Substitutions in a nanobody against a bacterial anti-sigma factor antagonist

The starting design is a nanobody (VHH) of 113 residues: QVQLVESGGGLVQPGRSLRLSCAASGYTIGDDYAAWYRQAPGKQRELVASILPFGVILYADSVKGRFTISRDNGKNTVYLQMNSLKPEDTAVYYCNVGLLGYWGQGTQVTVSS

Its target is a bacterial anti-sigma factor antagonist, or possibly one domain of it: MNLVFDIIKISQVTTDKLDYATIIFKALLPKKVDIDNSKDLWIFFKTLISGGALKIYVDLKELEYIDSSGIGVMINTAKVIRKQNGDIVLANVSDEIKYIFKVINLENFIKIYKTEVEALKTFRYVG

Structure prediction before any mutation:
């Protein structure tokens, strides 16, 4: 009940083509992602991908706690979006959460960046 | 009182198979995180395989295609099927359930030519 969502447009190109390849979907995770809200989070990401989302950026700057169900959502989202030639990336991970991600080797499966700027560059965002 | 009991380790020749088991009591694994780690002498403990909610399974690159992690919730047990074993798989194998949670005592696997 606490997911903040936003859209970031990639820098203008000179074609008249406008599609989801030019849009980055930003999700700001709440303080906690666990079994109580992870199913709703999964439904949200799944719905975005079904609607055509190709570029998902997840901002973890407010995240203080995540359990295995929340991590499972991130990984499952990556599997599904990659089938559509899209991707999901993460940024702004606290040291506490980074330790959990290291224990399970999450960075071998999902790219995790220090900053939003670095994360958005993977989607050819300029700015 | 949570206990994890690993079994199935031993001494085997290269190319052979072993199946490790980790039976939990006092804790219901369910769909929670379960994993196998290993530690060779003088090395740091490393992740071998993990199983997470939503049917997500991860393997270390060194074991992909040879090892299979699975779970039987009716027996509250996690398994590691290890095929095509190599000398570099020699290590103590540890079961872990729950993120940063419970660990077994380890079971020795030795692959010797």
């Amino acid at each position: 009940m606490n997911l903040v969502f936003d859209i970031i447009k990639i820098s203008q190109v000179t074609t008249d083509k406008l599609d989801y390849a030019t849009i980055i979907f930003k999700a700001l995770l709440p303080k906690k992602v666990d079994i109580d809200n992870s199913k709703d989070l999964w439904i949200f990401f799944k719905t975005l991908i079904s609607g055509g989302a190709l570029k998902i950026y997840v901002d973890l700057k407010e995240l203080e706690y995540i359990d295995s169900s929340g991590i499972g959502v991130m990984i499952n989202t990556a599997k599904v979006i990659r089938k559509q030639n899209g991707d999901i990336v993460l940024a702004n991970v606290s040291d506490e959460i980074k330790y959990i991600f290291k224990v399970i080797n999450l960075e071998n499966f999902i790219k995790i960046y220090k900053t939003e700027v670095e994360a958005l560059k993977t989607f050819r965002y300029v700015g | 009182q949570v206990q994890l009991v690993e079994s199935g380790g031993g001494l085997v020749q290269p190319g052979r198979s072993l199946r490790l088991s980790c039976a939990a009591s006092g804790y219901t694994i369910g769909d929670d995180y379960a994993a196998w780690y290993r530690q060779a002498p003088g090395k740091q403990r490393e992740l071998v395989a993990s199983i997470l909610p939503f049917g997500v399974i991860l393997y270390a690159d060194s074991v992909k295609g040879r090892f299979t992690i699975s779970r039987d919730n009716g027996k509250n047990t996690v398994y590691l099927q290890m095929n095509s074993l190599k000398p570099e798989d020699t290590a103590v194998y540890y079961c872990n359930v729950g993120l940063l949670g419970y660990w077994g005592q380890g079971t020795q696997v030795t692959v010797s030519s």

Residues are numbered sequentially along each chain, not by an antibody scheme. Every structure and every gain or loss in binding described here is computed, and none has been checked by experiment.

The nanobody sits on a mostly helical face of the target. In CDR2, Leu52 meets target Ile71, Pro53 lies against target Ser68 and Ser69, and Phe54 covers target Ser69 and Val73. Binder Val56 and Leu58 share target Ile75, and Leu58 also reaches target Phe109. In CDR1, Asp32 hydrogen-bonds to target Ser68 and Tyr33 rests on target Ile104. In CDR3, Leu99 meets target Asp67, Ile71 and Ile100, and Leu100 meets target Val103. Framework residues Tyr37 and Leu47 lie along the target's stretch from Val103 to Asn105.

1. What happens with leucine in place of Pro53 and tyrosine in place of Leu99? Predicted binding is far weaker than for the starting design, which remains the baseline, meaning the best design so far. No reliable pose emerges to show what becomes of the contacts around target Ser68, Ser69 and Ile71. Both new side chains are larger and may crowd that helix, but their effects cannot be separated.

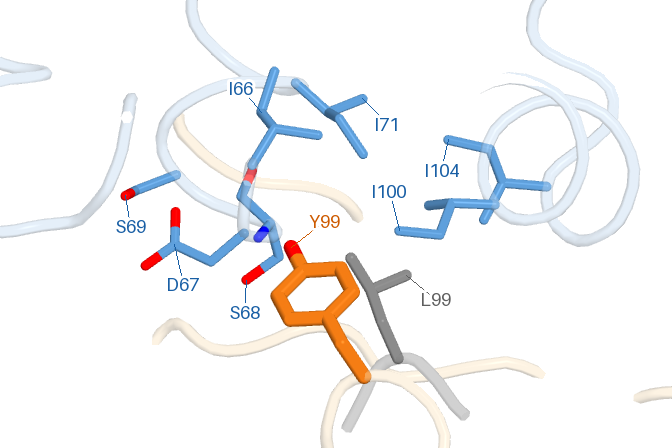
Tyrosine in place of Leu99, laid onto the earlier pose near target Asp67, Ile71 and Ile100, with the old side chain gray, the new one orange and target residues blue. Each close-up shows one of several predicted models, with close polar atoms joined by dashes; a bond that most other predictions lack is treated as absent in the text.

2. How does asparagine in place of Asp32 fare? It comes out behind in the prediction. The aspartate hydrogen-bonds to target Ser68, whereas the variant cannot be placed with confidence. Asparagine has nearly the same shape but no charge, which suggests that a carboxylate is the better partner for this serine.

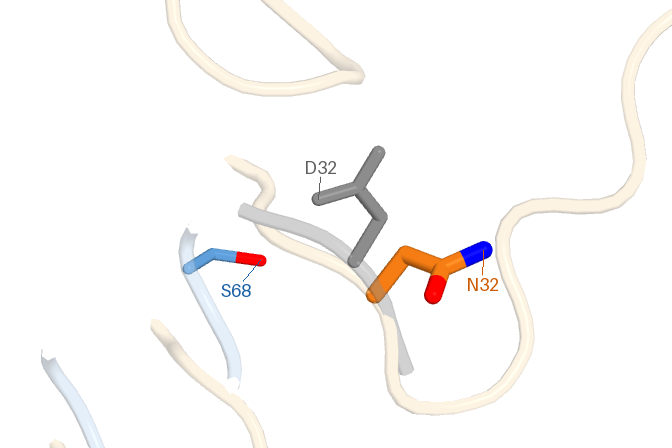
Asparagine in place of Asp32, beside target Ser68.

3. What does proline in place of Val56 do? The variant underperforms in silico. Valine lies against target Ile75, and the proline's contacts are uncertain. Proline restricts the backbone and removes its amide hydrogen, so it may distort this part of CDR2.

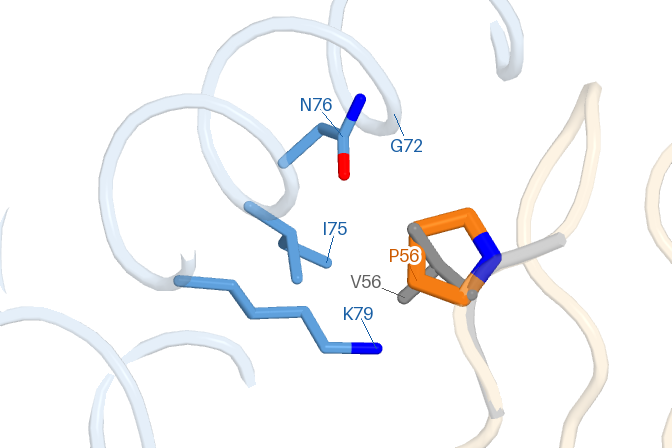
Proline in place of Val56, laid onto the earlier pose near target Ile75, Asn76 and Lys79.

4. How does leucine in place of Tyr33 compare with the baseline? It is disfavored by the calculation. The tyrosine rests on target Ile104, and with leucine the complex has no dependable arrangement. Leucine is a reasonable partner for isoleucine in general, so hydrophobicity alone seems insufficient here, and the ring's reach or its hydroxyl may matter.

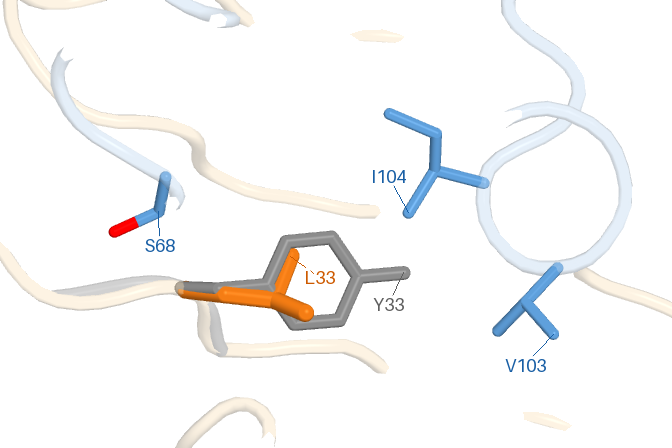
Leucine in place of Tyr33, laid onto the earlier pose near target Ser68, Val103 and Ile104.

5. What follows from phenylalanine in place of Tyr33 with aspartate in place of Pro53? Predicted binding is weaker. The old residues touch target Ile104 and the Ser68 and Ser69 pair, respectively, while the new ones cannot be reliably located. The lost hydroxyl, the added charge or a looser CDR2 could each be responsible.

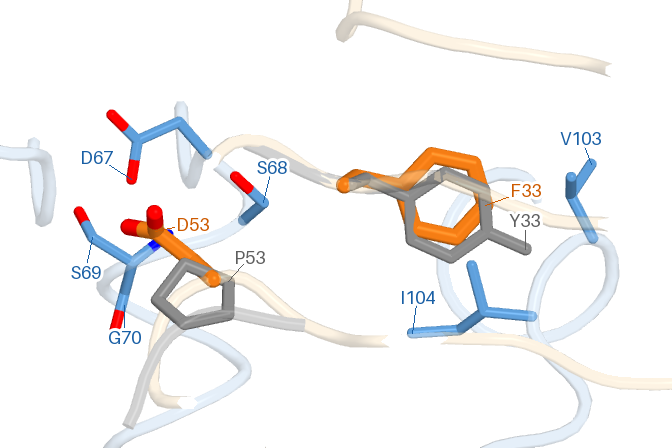
Aspartate in place of Pro53 and phenylalanine in place of Tyr33, laid onto the earlier pose near target Ser68, Ser69 and Ile104.

6. What is the effect of tryptophan in place of Leu52 with alanine in place of Val56? The variant comes out far ahead in the prediction and becomes the baseline. Where leucine meets only target Ile71, tryptophan spreads over Ser68, Ile71, Gly72, Ile75 and Ile104. Ala56 keeps target Ile75, adds Asn76 and Lys79, and hydrogen-bonds to Asn76 through its backbone. The backbone of binder Pro53 also bonds to Asn76, and binder Phe54 reaches target Lys39 and Trp42, although binder Tyr33 leaves target Ile104. The broad indole plausibly fills the space over target Gly72 while the small alanine lets the loop draw closer, but neither substitution can be credited alone.

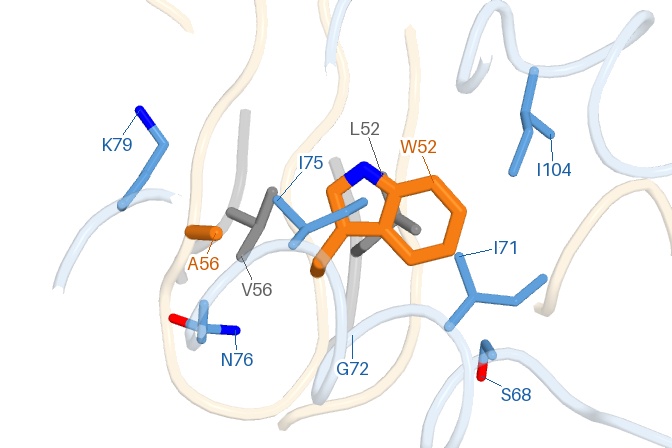
Tryptophan in place of Leu52 and alanine in place of Val56, with target Ile71, Gly72, Ile75, Asn76 and Lys79.

7. How do serine in place of Gly55 and arginine in place of Ile57 fare? Together they underperform the new baseline in silico. Position 55 still only grazes target Asn76, and position 57 keeps its backbone hydrogen bond to target Lys79. Binder Ala56, however, loses both its bond and its packing with Asn76. That loss, or an arginine's charge near Lys79, may outweigh gains elsewhere, such as binder Tyr33 returning to target Ile104.

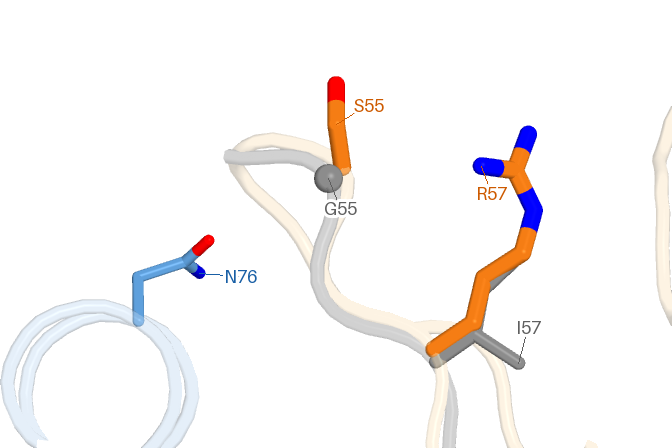
Arginine in place of Ile57 and serine in place of Gly55, with target Asn76.

8. What about threonine in place of Phe54 and serine in place of Ile57? The calculation strongly disfavors the pair and gives no trustworthy pose. In the baseline, Phe54 lies among target Ser38, Lys39, Trp42, Ser69 and Val73, while Ile57 bonds to target Lys79 through its backbone. Threonine is probably too small to bridge those two helices as the ring does, though the serine may also contribute.

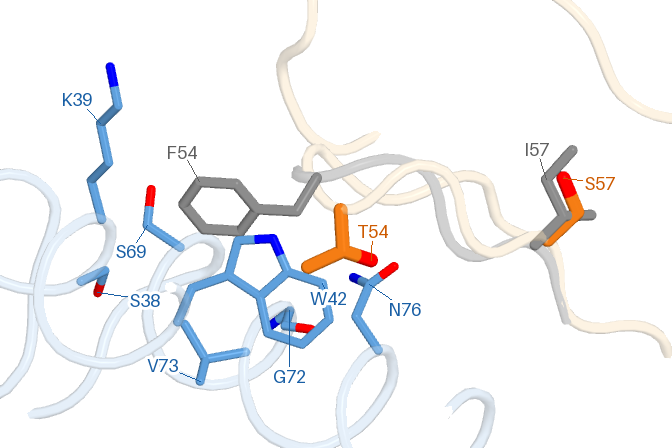
Threonine in place of Phe54 and serine in place of Ile57, laid onto the earlier pose near target Lys39, Trp42 and Val73.

9. What does threonine in place of Ile57 do? Predicted binding is about the same, and the baseline keeps isoleucine. Both residues hold target Lys79 by a backbone hydrogen bond, which may be why exchanging one branched side chain for a more polar one matters little.

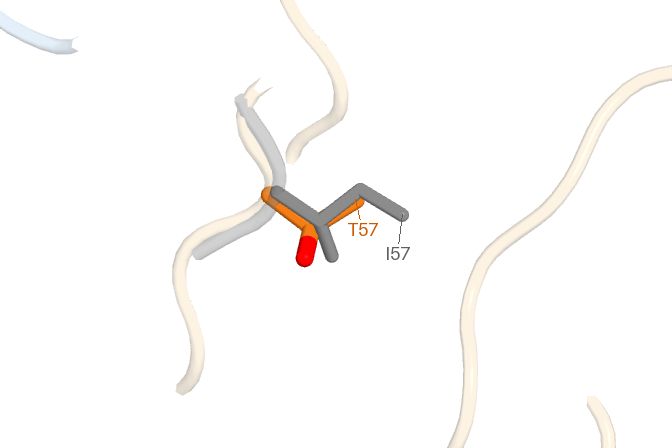
Threonine in place of Ile57, with no target residue close enough to be drawn.

10. How does the design respond to phenylalanine in place of Pro53 and lysine in place of Leu100? It falls far behind in the prediction. Proline sits against target Ser68 and Ser69, and leucine against target Val103, but the variant's placement is unresolved. A ring may be too bulky beside the serines, and a charged side chain may suit the valine poorly.

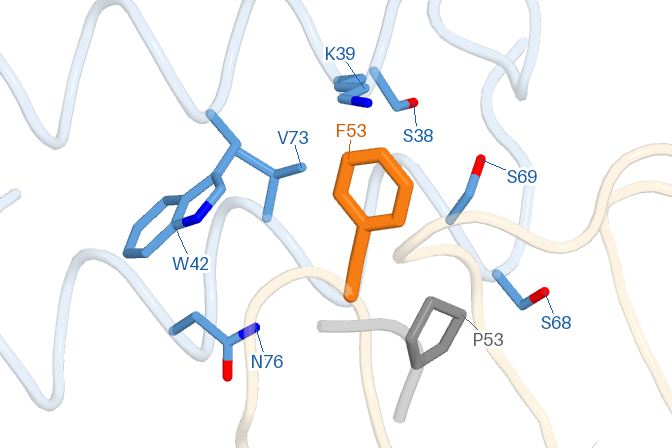
Phenylalanine in place of Pro53, with target Trp42, Ser68, Ser69 and Asn76.

11. What comes of lysine in place of Pro53 with leucine in place of Ile57? Predicted binding is much weaker. The backbone bonds to target Asn76 and Lys79 both survive, but the lysine trades target Ser68 for Ile35. Next door, binder Phe54 leaves target Ser38 and Ser69 and picks up Asn76. This suggests that proline helps seat the neighboring ring, although the lysine is not tested alone.

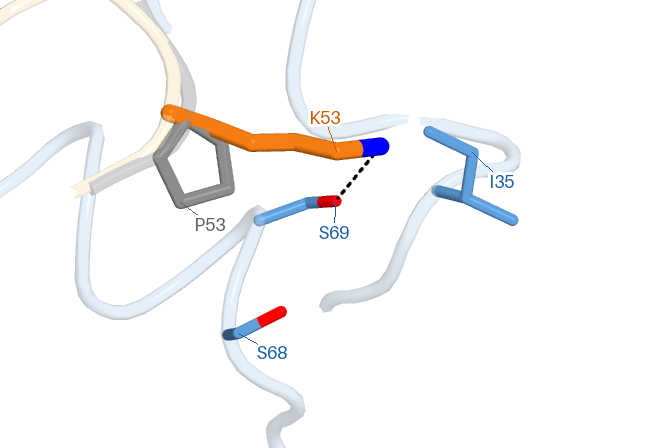
Lysine in place of Pro53, with target Ile35, Ser68 and Ser69.

12. How does valine in place of Gly55 compare? It underperforms by a wide margin in silico. Like glycine, it only brushes target Asn76, but binder Ala56 loses its packing and hydrogen bond there, and the backbone of binder Phe54 bonds to Asn76 instead. Ala56 suffers the same loss in variant 7, so the loop may need glycine's backbone freedom to lie closely along the helix.

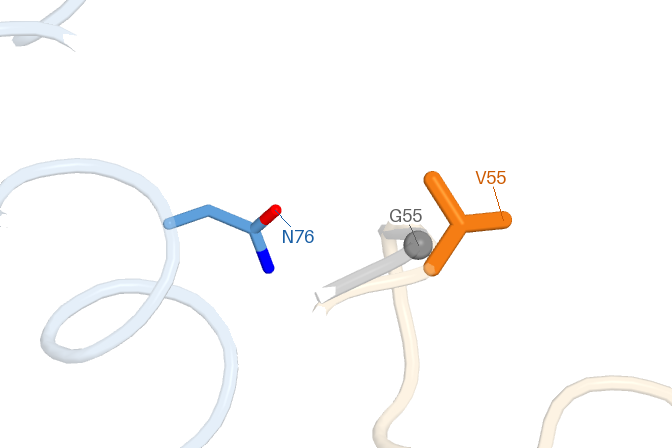
Valine in place of Gly55, beside target Asn76.

13. What happens with phenylalanine in place of Pro53 and valine in place of Ala56? The variant is heavily disfavored by the calculation. Phe53 keeps target Ser68 and Ser69 and adds Ile35, Val56 touches only target Ile75, and neither retains its backbone bond to target Asn76. The nanobody shifts, taking its Trp52 off target Gly72 and its Phe54 off target Ser38 and Lys39. Extra bulk at either position may lift the loop from the helix.

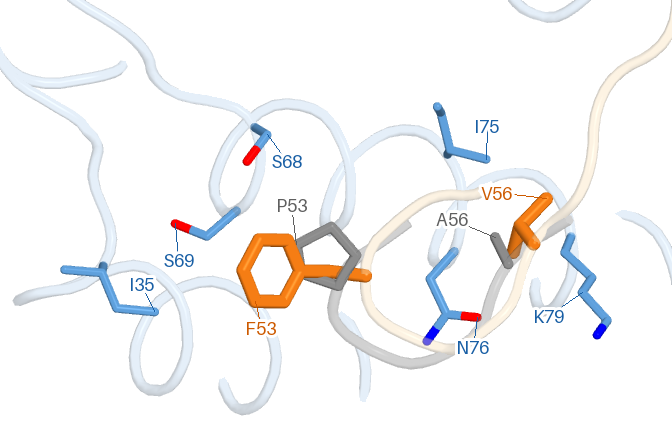
Phenylalanine in place of Pro53 and valine in place of Ala56, with target Ile35, Ser68, Ile75 and Asn76.

14. What does tyrosine in place of Pro53 do on its own? It comes out far behind in the prediction. Proline's fit against target Ser68 and Ser69 and its backbone bond to Asn76 give way to an uncertain pose. This single substitution shows that the position itself is sensitive. Since every variant that replaces it falls behind, proline's compact, rigid ring is the likely asset.

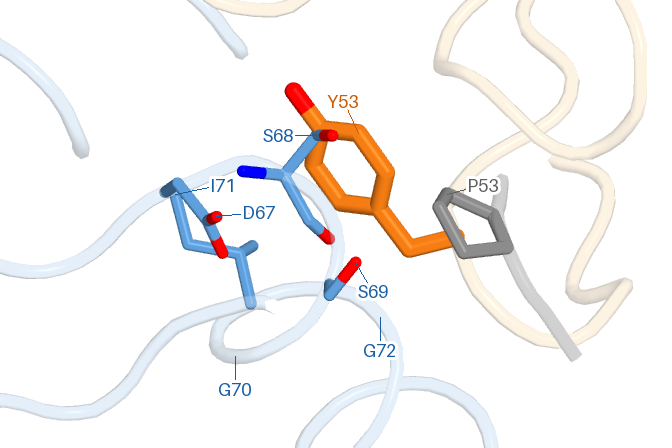
Tyrosine in place of Pro53, laid onto the earlier pose near target Asp67 through Gly72.

15. How does threonine in place of Gly101 fare? It outperforms the baseline in silico and is carried forward. Neither residue makes lasting contact with the target. The adjacent binder Leu100 gains target Ile104 as binder Leu47 lets go of it. Threonine may act indirectly, by limiting the flexibility of CDR3.

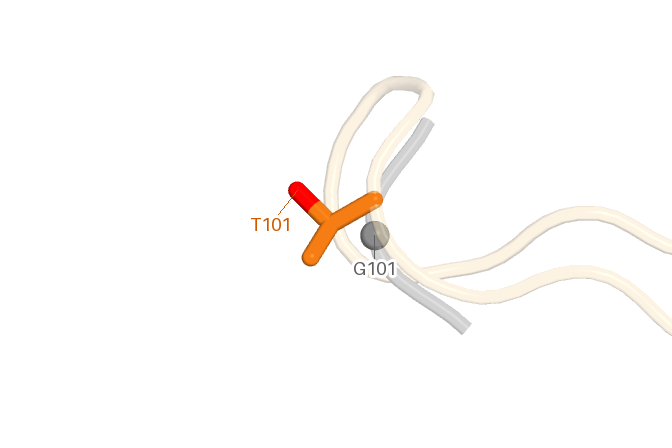
Threonine in place of Gly101, with no target residue close enough to be drawn.

16. What is the effect of valine in place of Ile29 with lysine in place of Gly98? Predicted binding is stronger, and both substitutions join the baseline. Neither position steadily touches the target before or after, so the contacts do not explain the gain. An effect on the shape of CDR1 or CDR3 is possible.

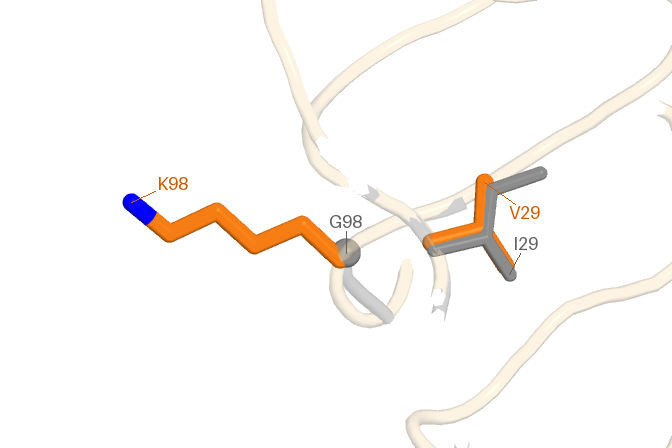
Valine in place of Ile29 and lysine in place of Gly98, with no target residue close enough to be drawn.

17. What follows from aspartate in place of Leu58? The calculation strongly disfavors it. Leucine nestles against target Ile75 and Phe109, whereas aspartate loses Ile75 and merely skims Ile104 and Phe109. Among other rearrangements, binder Leu99 leaves target Asp67 and binder Leu100 leaves target Ile104. A short, charged side chain probably covers this hydrophobic patch poorly and is costly to remove from water.

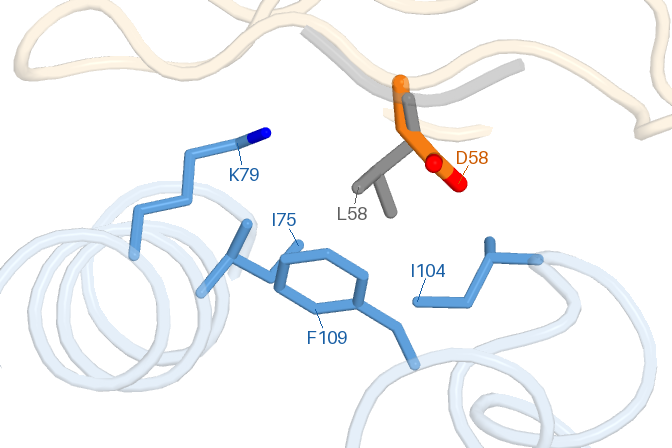
Aspartate in place of Leu58, with target Ile75, Lys79, Ile104 and Phe109.

18. How do arginine in place of Trp52 and serine in place of Gly55 compare with the baseline? Predicted binding is far weaker. Tryptophan covers the largely nonpolar surface around target Ile71, Gly72, Ile75 and Ile104, and glycine lies just within reach of target Asn76, but the variant finds no convincing position. Arginine seems a poor match for that surface, though variants 7 and 12 suggest that losing glycine also carries a cost.

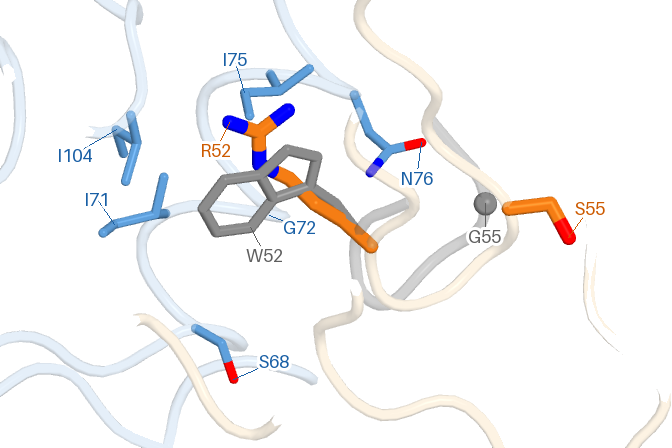
Arginine in place of Trp52 and serine in place of Gly55, laid onto the earlier pose near target Ile71, Gly72, Ile75 and Asn76.

The best design overall is variant 16, which carries Val29, Trp52, Ala56, Lys98 and Thr101. It comes out far ahead of the starting design in the prediction, with a confidently modelled interface. Its sequence is: QVQLVESGGGLVQPGRSLRLSCAASGYTVGDDYAAWYRQAPGKQRELVASIWPFGAILYADSVKGRFTISRDNGKNTVYLQMNSLKPEDTAVYYCNVKLLTYWGQGTQVTVSS

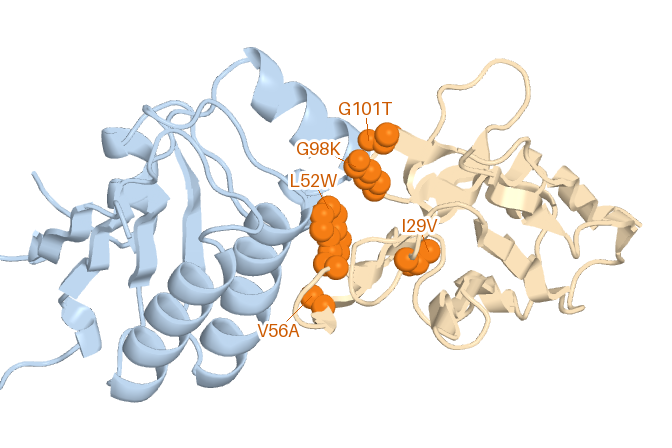
The whole final complex, with the target pale blue, the binder pale orange and the side chains that differ from the start as orange spheres.

Against this target, the predictions favor a CDR2 that lies closely along the helix from target Ser68 to Lys79. The largest gain pairs a broad aromatic, binder Trp52, with a small residue, binder Ala56. Around them, the preferred binder has proline at 53, an aromatic ring at 54 reaching target Lys39 and Trp42, glycine at 55, and a hydrophobic side chain at 58 for target Ile75 and Phe109. Backbone hydrogen bonds tie this loop to target Asn76 and Lys79, and binder position 57 accepts threonine as readily as isoleucine.

Outside CDR2, the calculation favors keeping binder Asp32 and Tyr33, both beside target Ser68 in the final model, while binder Tyr37, Leu47 and Leu100 cover target Val103 to Asn105. Loop positions with no steady target contact can also improve predicted binding. The changes to avoid, by these predictions, are replacing binder Pro53 or Gly55, putting proline at 56, neutralizing Asp32 and placing an acidic residue at 58. Paired substitutions also argue, less directly, against shrinking Phe54 or putting a positive charge at 52 or 100.